# Changing a nanobody against small ribosomal subunit protein bS20

The target was small ribosomal subunit protein bS20 from unclassified Elusimicrobiota.

Target sequence: MAKLKTGRHTGSLKQARKSKRQQKFNRNVKFNIRVAIKTLRKAVTDKNTEAIKKALSEAVSKIDKAAKHNIFHPNASNRKKSQMMRLASGASK

Starting nanobody, numbered sequentially along its chain: QVQLQESGGGLVQPGGSLTLSCAASGYDPRISMEGWFRQAPGKENEGVAAIEVREGDATYADSVKGRFTISRDNAKDTVYLRMNSLKPEDTAIYYCASLSDDDDFDGDDDYWGQGTQVTVSS

Co-folded model of the target and the binder:
Amino acid sequence: MAKLKTGRHTGSLKQARKSKRQQKFNRNVKFNIRVAIKTLRKAVTDKNTEAIKKALSEAVSKIDKAAKHNIFHPNASNRKKSQMMRLASGASK
Amino acid sequence: QVQLQESGGGLVQPGGSLTLSCAASGYDPRISMEGWFRQAPGKENEGVAAIEVREGDATYADSVKGRFTISRDNAKDTVYLRMNSLKPEDTAIYYCASLSDDDDFDGDDDYWGQGTQVTVSS
Repeated sequence: MAKLKTGRHTGSLKQARKSKRQQKFNRNVKFNIRVAIKTLRKAVTDKNTEAIKKALSEAVSKIDKAAKHNIFHPNASNRKKSQMMRLASGASK
Repeated sequence: QVQLQESGGGLVQPGGSLTLSCAASGYDPRISMEGWFRQAPGKENEGVAAIEVREGDATYADSVKGRFTISRDNAKDTVYLRMNSLKPEDTAIYYCASLSDDDDFDGDDDYWGQGTQVTVSS
């Protein structure tokens, strides 16, 4: 970008642009997780056992990817997966 | 409480265009992002496009970049998805969503519509 040549804090400008790209990537990853969670909730409401299994597996996979990309702390990822497992079972256990 | 209503789905030929609308009734100031996701038969759900409510920054799935455009009409609380160069792979039920930007989300704070069918076939 031509504007990079005019900044006195060029390193800070590069870091700000990387942070914005990372923010957009993180938002997309979180959006896909929310989509997976809604899919699971719909499958549970429909009482569709096959769809529940698929949606749970997809939600867990996307949550694990968020942890790998440092979007979630490992503790947050584990809480989210536990929430999904409880939702899929339809039980308090 | 917010209710979302999708419209604009239908049957189009490959290479054609279609614009989806998502009208919101009600208001929730906690909503920070609005977007579309889709479910094709036999495939996992896919986030398609999202737009920040205040700043208008858009993000797109790689599969639709350059072909789809998300926009928001703030006066009407309506989000649009303009879909160009449609392919058979775009065939799906498209859902709009209004989301808070909360890292501890569990889906209870989200609003999702009932979906509108888009079919791309010759």

None of these binders was made or tested, and all structures and binding effects are predictions.

## Candidate 1: G35A, G107P and D110L

Within the binder, G35A, G107P and D110L together decreased predicted affinity for the target. In the starting design, Asp110 in the CDR3 loop formed a salt bridge with the target's Arg34, while Gly35 and Gly107 only grazed the target's Phe31 and Arg41, respectively. Leucine cannot replace that charge pairing, which may explain the loss. However, the candidate could not be placed reliably on the target, and no single change could be blamed. The starting design was kept.

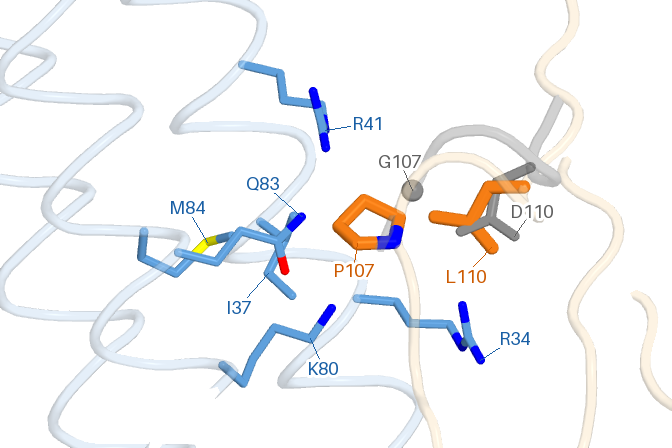
G107P and D110L are shown near target residues including Arg34, Ile37 and Arg41, with old side chains in gray, new ones in orange and the target's residues in blue. Dashes in these pictures mark polar contacts in a single prediction; the description keeps to bonds found in a majority of the models.

## Candidate 2: E52D

For E52D, the prediction was binding about level with the starting design. The binder's Glu52, in CDR2, lay against the target's Arg27 and formed a salt bridge with it. Aspartate, one methylene shorter, gave up the packing but kept the bridge, suggesting that charge mattered more here than length. The change was not carried forward.

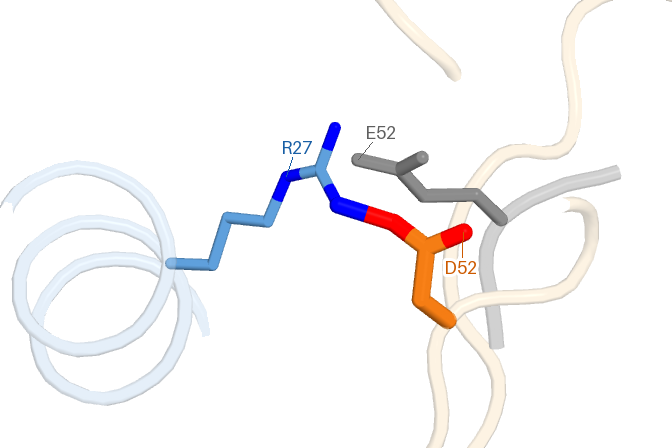
E52D is shown beside the target's Arg27.

## Candidate 3: A58S

In silico, A58S made little difference to affinity. The binder's Ala58, in CDR2, only brushed the target's Lys24, and serine did the same. An added hydroxyl apparently had little to offer at such a marginal contact, and the starting design remained the best design so far.

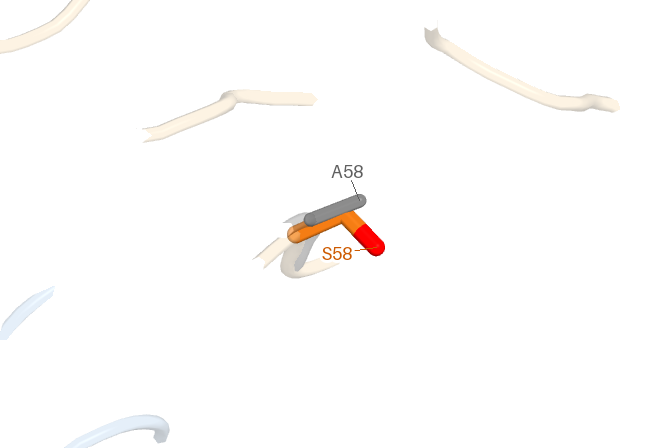
A58S is shown with no target residue close enough to be drawn.

## Candidate 4: G35S, D57S and D110V

The combination of G35S, D57S and D110V seemed to hurt predicted binding. Beforehand, the binder's Gly35 had made glancing contact with the target's Phe31, as had the binder's Asp57 with the target's Lys20 and Arg27. No dependable bound structure emerged for the candidate. Like candidate 1, it removed the acid paired with the target's Arg34, but both also enlarged binder residue 35, so either could have been responsible. The changes were dropped.

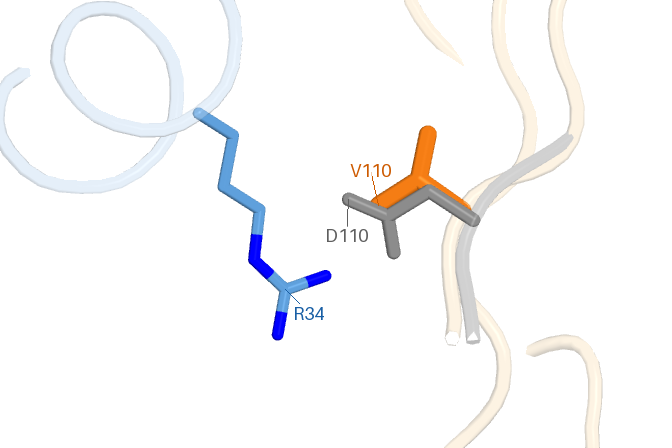
D110V is shown near the target's Arg34, with the variant laid onto the earlier design's pose.

## Candidate 5: D104R

Following D104R, the target was expected to be bound about as well as by the starting design. The binder's Asp104, in CDR3, had only skimmed the target's Arg79 and Lys80, and arginine found no lasting partner. That even a charge reversal was tolerated suggests this side chain contributed little to the interface. Asp104 was retained.

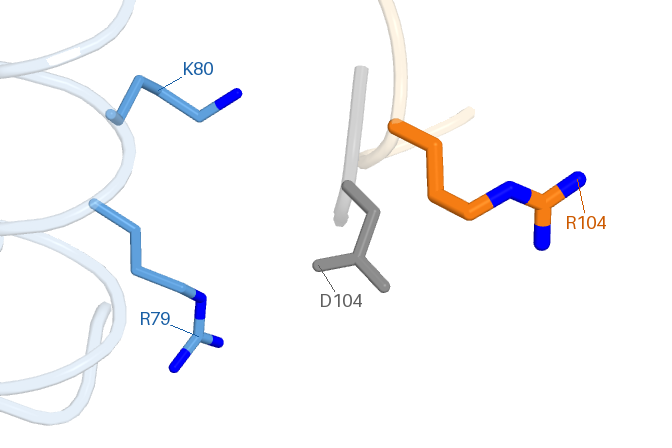
D104R is shown with the target's Arg79 and Lys80.

## Candidate 6: L99S

Predicted binding worsened with L99S. The binder's Leu99, in CDR3, had rested against the target's Phe31 and Arg34, where a phenyl ring and the hydrocarbon stretch of an arginine offer nonpolar surface. Serine was probably too small and polar to cover it, although there was no reliable bound structure to confirm this. The starting design stayed in place.

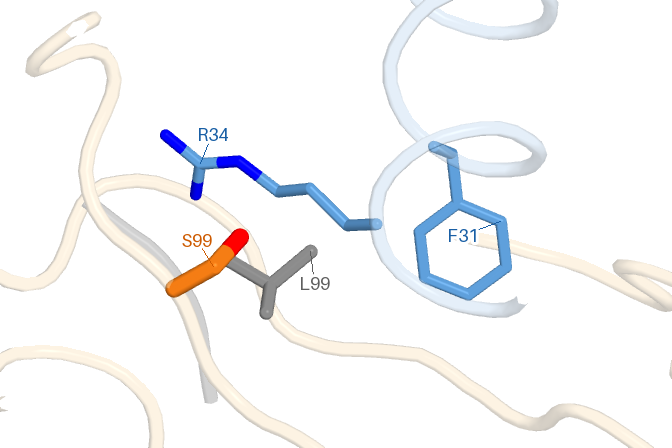
L99S is shown with the target's Phe31 and Arg34, with the variant laid onto the earlier design's pose.

## Candidate 7: V53T, L99Y and G107P

Together, V53T, L99Y and G107P greatly increased the binder's predicted affinity. Tyr99 kept leucine's partners, the target's Phe31 and Arg34, and its broad aromatic ring may have suited both better. Where glycine had grazed the target's Arg41, Pro107 settled against the target's Ile37, and it may also have stiffened CDR3. Binder residue 53 had no consistent target contact in either form.

Elsewhere, the binder's Asp101 gained salt bridges to the target's Arg27 and Lys30, while backbone hydrogen bonds from the binder's Asp102 and Asp106 were lost. The credit could not be divided among the changes, and all three were carried forward in the new best design so far.

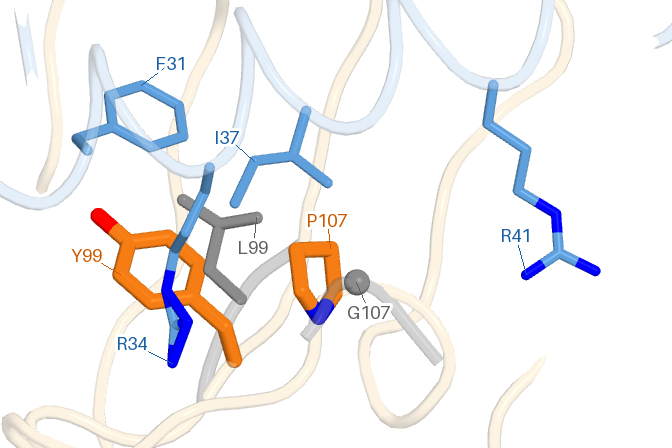
L99Y and G107P are shown with the target's Phe31, Arg34, Ile37 and Arg41.

## Candidate 8: D110W

For D110W, the prediction was much weaker binding than with candidate 7. Tryptophan lay against the target's Arg34 and Lys38 but could not reproduce aspartate's salt bridge to Arg34. The binder's Trp112 also lost contact with that arginine, and its Glu44 lost a salt bridge to the target's Lys62. This single change suggested that bulk was a poor substitute for charge at position 110, and it was discarded.

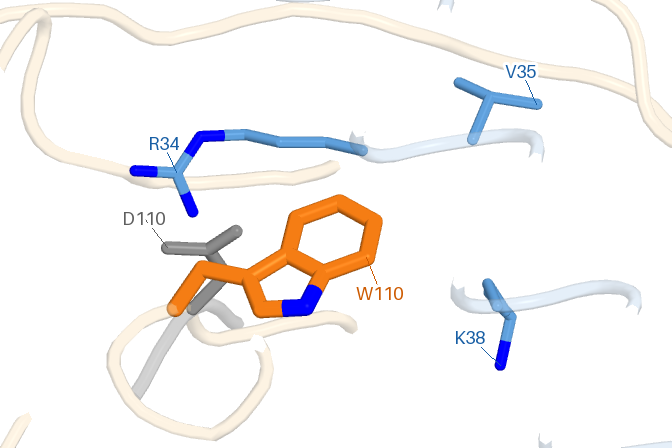
D110W is shown with the target's Arg34, Val35 and Lys38.

## Candidate 9: D106N

In silico, D106N raised affinity above that of candidate 7. Neither aspartate nor asparagine at this CDR3 position held a persistent contact with the target, so the contacts did not explain the gain. Removing one charge from a very acidic loop might have eased repulsion within it, but that is conjecture. Asn106 was kept, making this the best design so far.

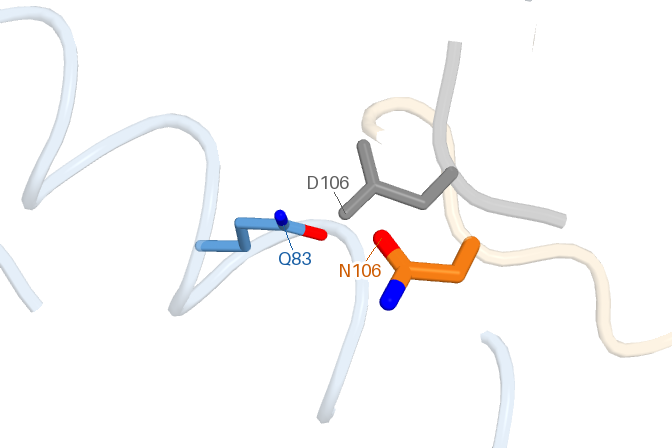
D106N is shown with the target's Gln83.

## Candidate 10: F105L, P107K and D110Y

The set F105L, P107K and D110Y appeared to hurt modelled binding badly. The binder's Leu105 preserved phenylalanine's contacts with the target's Ile33, Arg34 and Phe72. Its Lys107, however, lost proline's hold on the target's Ile37, and its Tyr110 traded the salt bridge to the target's Arg34 for contact with nearby Lys38. The bridge between the binder's Asp108 and the target's Arg41 also disappeared. Losing charge pairs on such a basic helix plausibly contributed, and candidate 9 remained the best design so far.

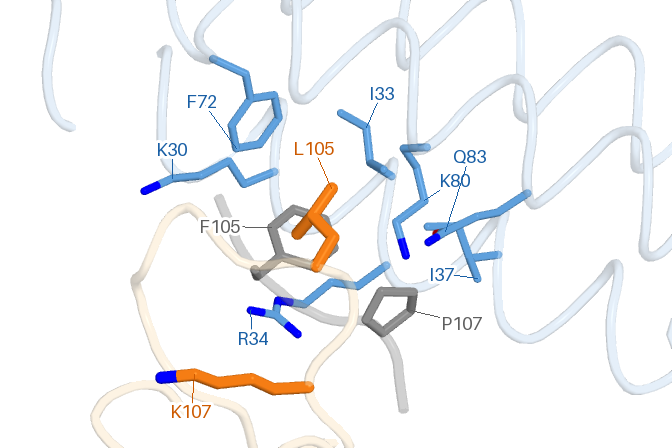
F105L and P107K are shown among target residues including Ile33, Arg34, Ile37 and Phe72.

## Candidate 11: D57E, A97F and Y99T

Following D57E, A97F and Y99T, the target was expected to be bound far more weakly than by candidate 9. In that design, the binder's Asp57 formed a salt bridge with the target's Lys20, and its Ala97 and Tyr99 both met the target's Phe31. Phenylalanine at 97 may have crowded this patch, while threonine at 99 may have left it partly uncovered. The candidate's placement was too uncertain to check either idea, and it was set aside.

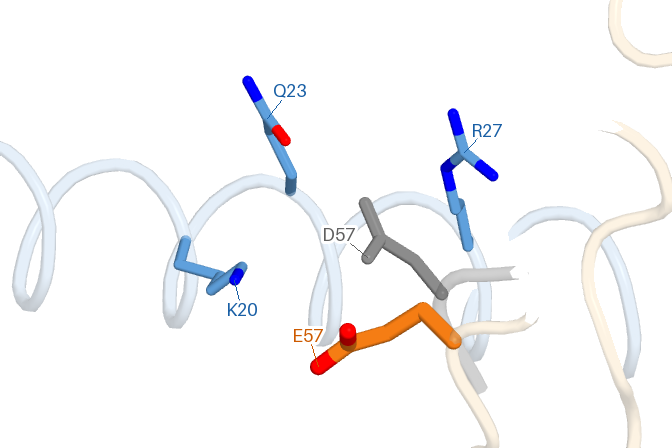
D57E is shown with the target's Lys20, Gln23 and Arg27.

## Candidate 12: Y99F, F105L and P107E

Computed binding worsened with Y99F, F105L and P107E. The binder's Phe99 still met the target's Phe31 and Arg34. Its Leu105 stayed against the target's Ile33 and Phe72, though without the backbone hydrogen bond to the target's Lys80. The binder's Glu107 gained a salt bridge to the target's Arg41, while the binder's Glu44 lost its bridge to the target's Lys62. One attractive new contact therefore did not guarantee a net gain, and these mixed shifts identified no single cause. Candidate 9 was retained.

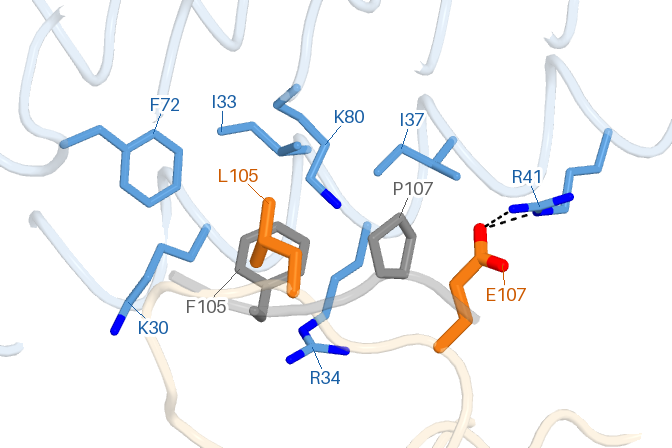
F105L and P107E are shown among target residues including Ile33, Ile37, Arg41, Phe72 and Lys80.

## Candidate 13: T53V, Y99G and P107G

Within the binder, T53V, Y99G and P107G sharply decreased predicted affinity. Two changes restored starting residues, while Y99G removed the ring that had covered the target's Phe31 and Arg34. The proline beside the target's Ile37 was also gone. Two glycines probably left CDR3 more flexible and with less surface to bury, but no trustworthy complex was obtained. None of the changes was kept.

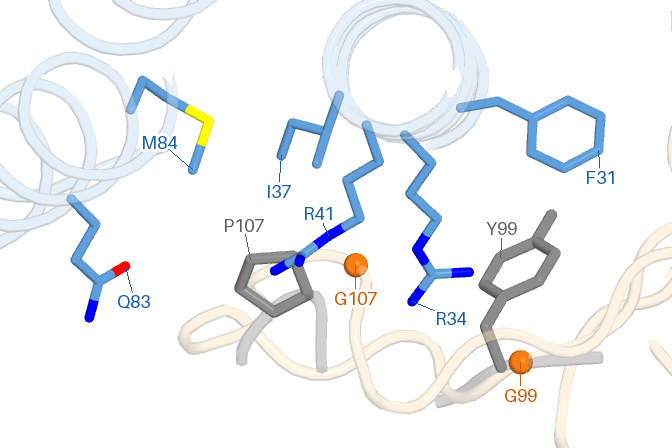
P107G and Y99G are shown near target residues including Phe31, Arg34, Ile37 and Arg41.

## Candidate 14: D110W

For D110W, now made in candidate 9, the prediction was again much weaker binding. Tryptophan once more leaned on the target's Arg34 and Lys38 at the cost of a salt bridge. The binder's Asp102 picked up a bridge to that arginine, but its Ala97 lost contact with the target's Phe31, and its Asp101 and Phe105 lost backbone hydrogen bonds. The same result in two backgrounds strengthened the case for Asp110, which stayed.

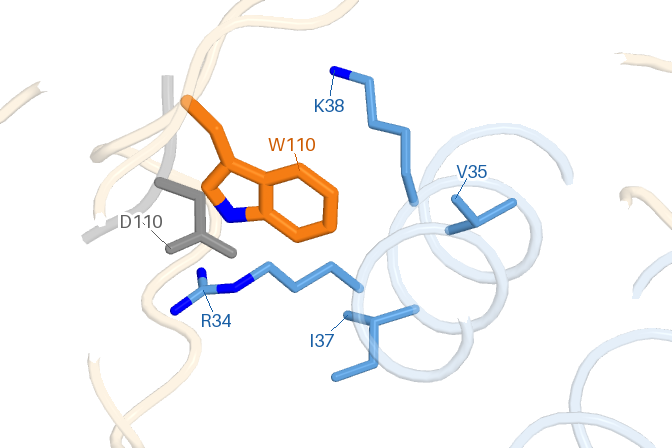
D110W is shown with the target's Arg34, Val35, Ile37 and Lys38.

## Candidate 15: T59I, D103H and F105T

In silico, T59I, D103H and F105T lowered affinity by a wide margin. The binder's Ile59 reached beyond the target's Lys24 to Arg27, Asn28 and Phe31 on the same helix. Its His103 exchanged a salt bridge with the target's Lys30 for a hydrogen bond to the backbone of the target's Ile71. Its Thr105 hydrogen-bonded to the target's Arg34 but no longer covered the target's Ile33 and Phe72. Exposing that hydrophobic patch and losing a charge pair may have outweighed the added contacts. Candidate 9 remained the best design so far.

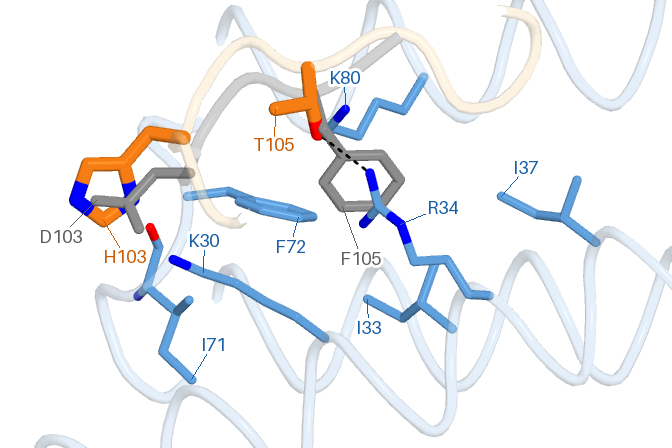
F105T and D103H are shown among target residues including Lys30, Ile33, Arg34, Ile71 and Phe72.

## Candidate 16: Y99Q, P107L and D110E

The combination of Y99Q, P107L and D110E seemed to damage predicted binding severely. It removed the aromatic ring beside the target's Phe31, replaced the rigid proline beside its Ile37 and lengthened the acid paired with its Arg34. The new contacts were unknown because no convincing bound arrangement was found. Keeping a negative charge at binder position 110 was not sufficient here, although glutamate itself could not be singled out. The candidate was dropped.

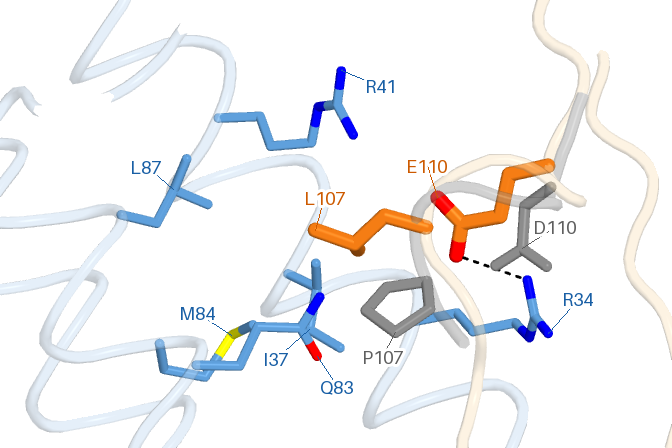
P107L and D110E are shown near target residues including Arg34, Ile37 and Arg41.

## Candidate 17: I31P, E52D and S100K

Following I31P, E52D and S100K, the target was expected to be bound better than by candidate 9. There, the binder's Glu52 had only rested against the target's Arg27, whereas Asp52 also formed a salt bridge with it. Binder residue 31, in CDR1, had no lasting target contact before or after, and Lys100 kept serine's backbone hydrogen bond to the target's Arg34.

The binder's Asp102 gained a salt bridge and a backbone hydrogen bond to that same arginine, and its Phe37 reached the target's Lys38, although its Asp101 and Phe105 lost backbone hydrogen bonds. Since E52D alone had been about neutral in the starting design, it could not simply be given the credit. All three changes were kept.

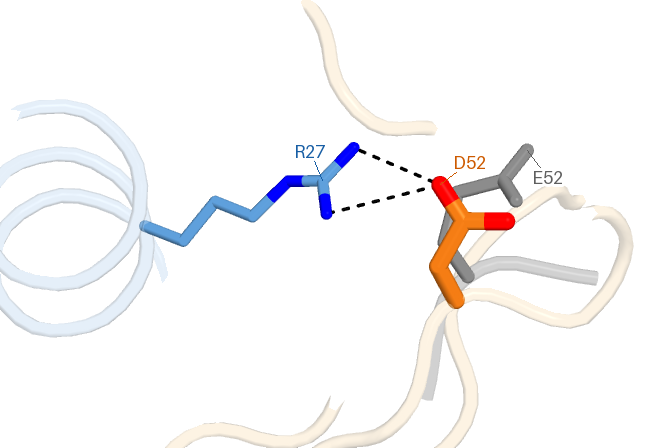
E52D is shown next to the target's Arg27.

## The final design and what the target favors

Candidate 17 was the best design overall, with far better predicted binding than the start. It carried I31P, E52D, V53T, L99Y, S100K, D106N and G107P.

Final sequence: QVQLQESGGGLVQPGGSLTLSCAASGYDPRPSMEGWFRQAPGKENEGVAAIDTREGDATYADSVKGRFTISRDNAKDTVYLRMNSLKPEDTAIYYCASYKDDDDFNPDDDYWGQGTQVTVSS

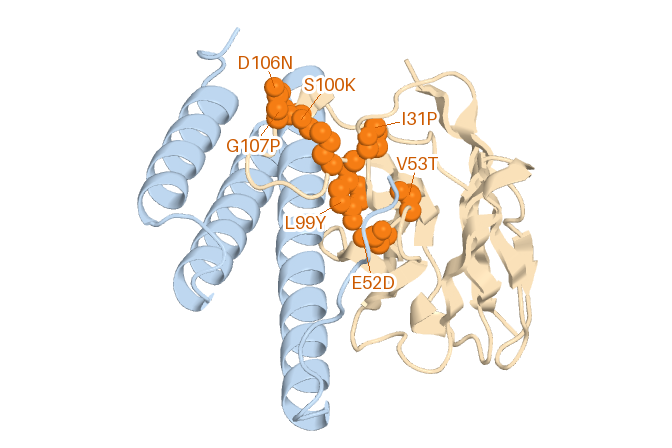
The whole final complex is shown with the target in pale blue, the binder in pale orange and the side chains that differ from the start as orange spheres.

The predictions favor acidic side chains placed along the target's basic helix. The clearest case is the binder's Asp110, paired with the target's Arg34. The binder's Asp52, Asp57, Asp101, Asp102 and Asp103 extend that network across the target's Lys20, Arg27, Lys30 and Arg34. Placement appears to matter more than total charge, since binder position 104 tolerated arginine and 106 did better as asparagine.

They also favor covering the nonpolar surface between those charges. In the binder, that means a large side chain at 99, preferably tyrosine, over the target's Phe31 and Arg34, phenylalanine at 105 against the target's Ile33 and Phe72, and proline at 107 near the target's Ile37 and Arg41. These preferences rest mostly on combined changes. The binder's framework residues Phe37, Glu44, Asn45 and Trp112 also carry the interface, though they were never varied.

On this evidence, the things to avoid are small or nonaromatic polar residues at binder position 99, loss of hydrophobic bulk at 105, and the exchange of Asp110 for a bulky uncharged side chain.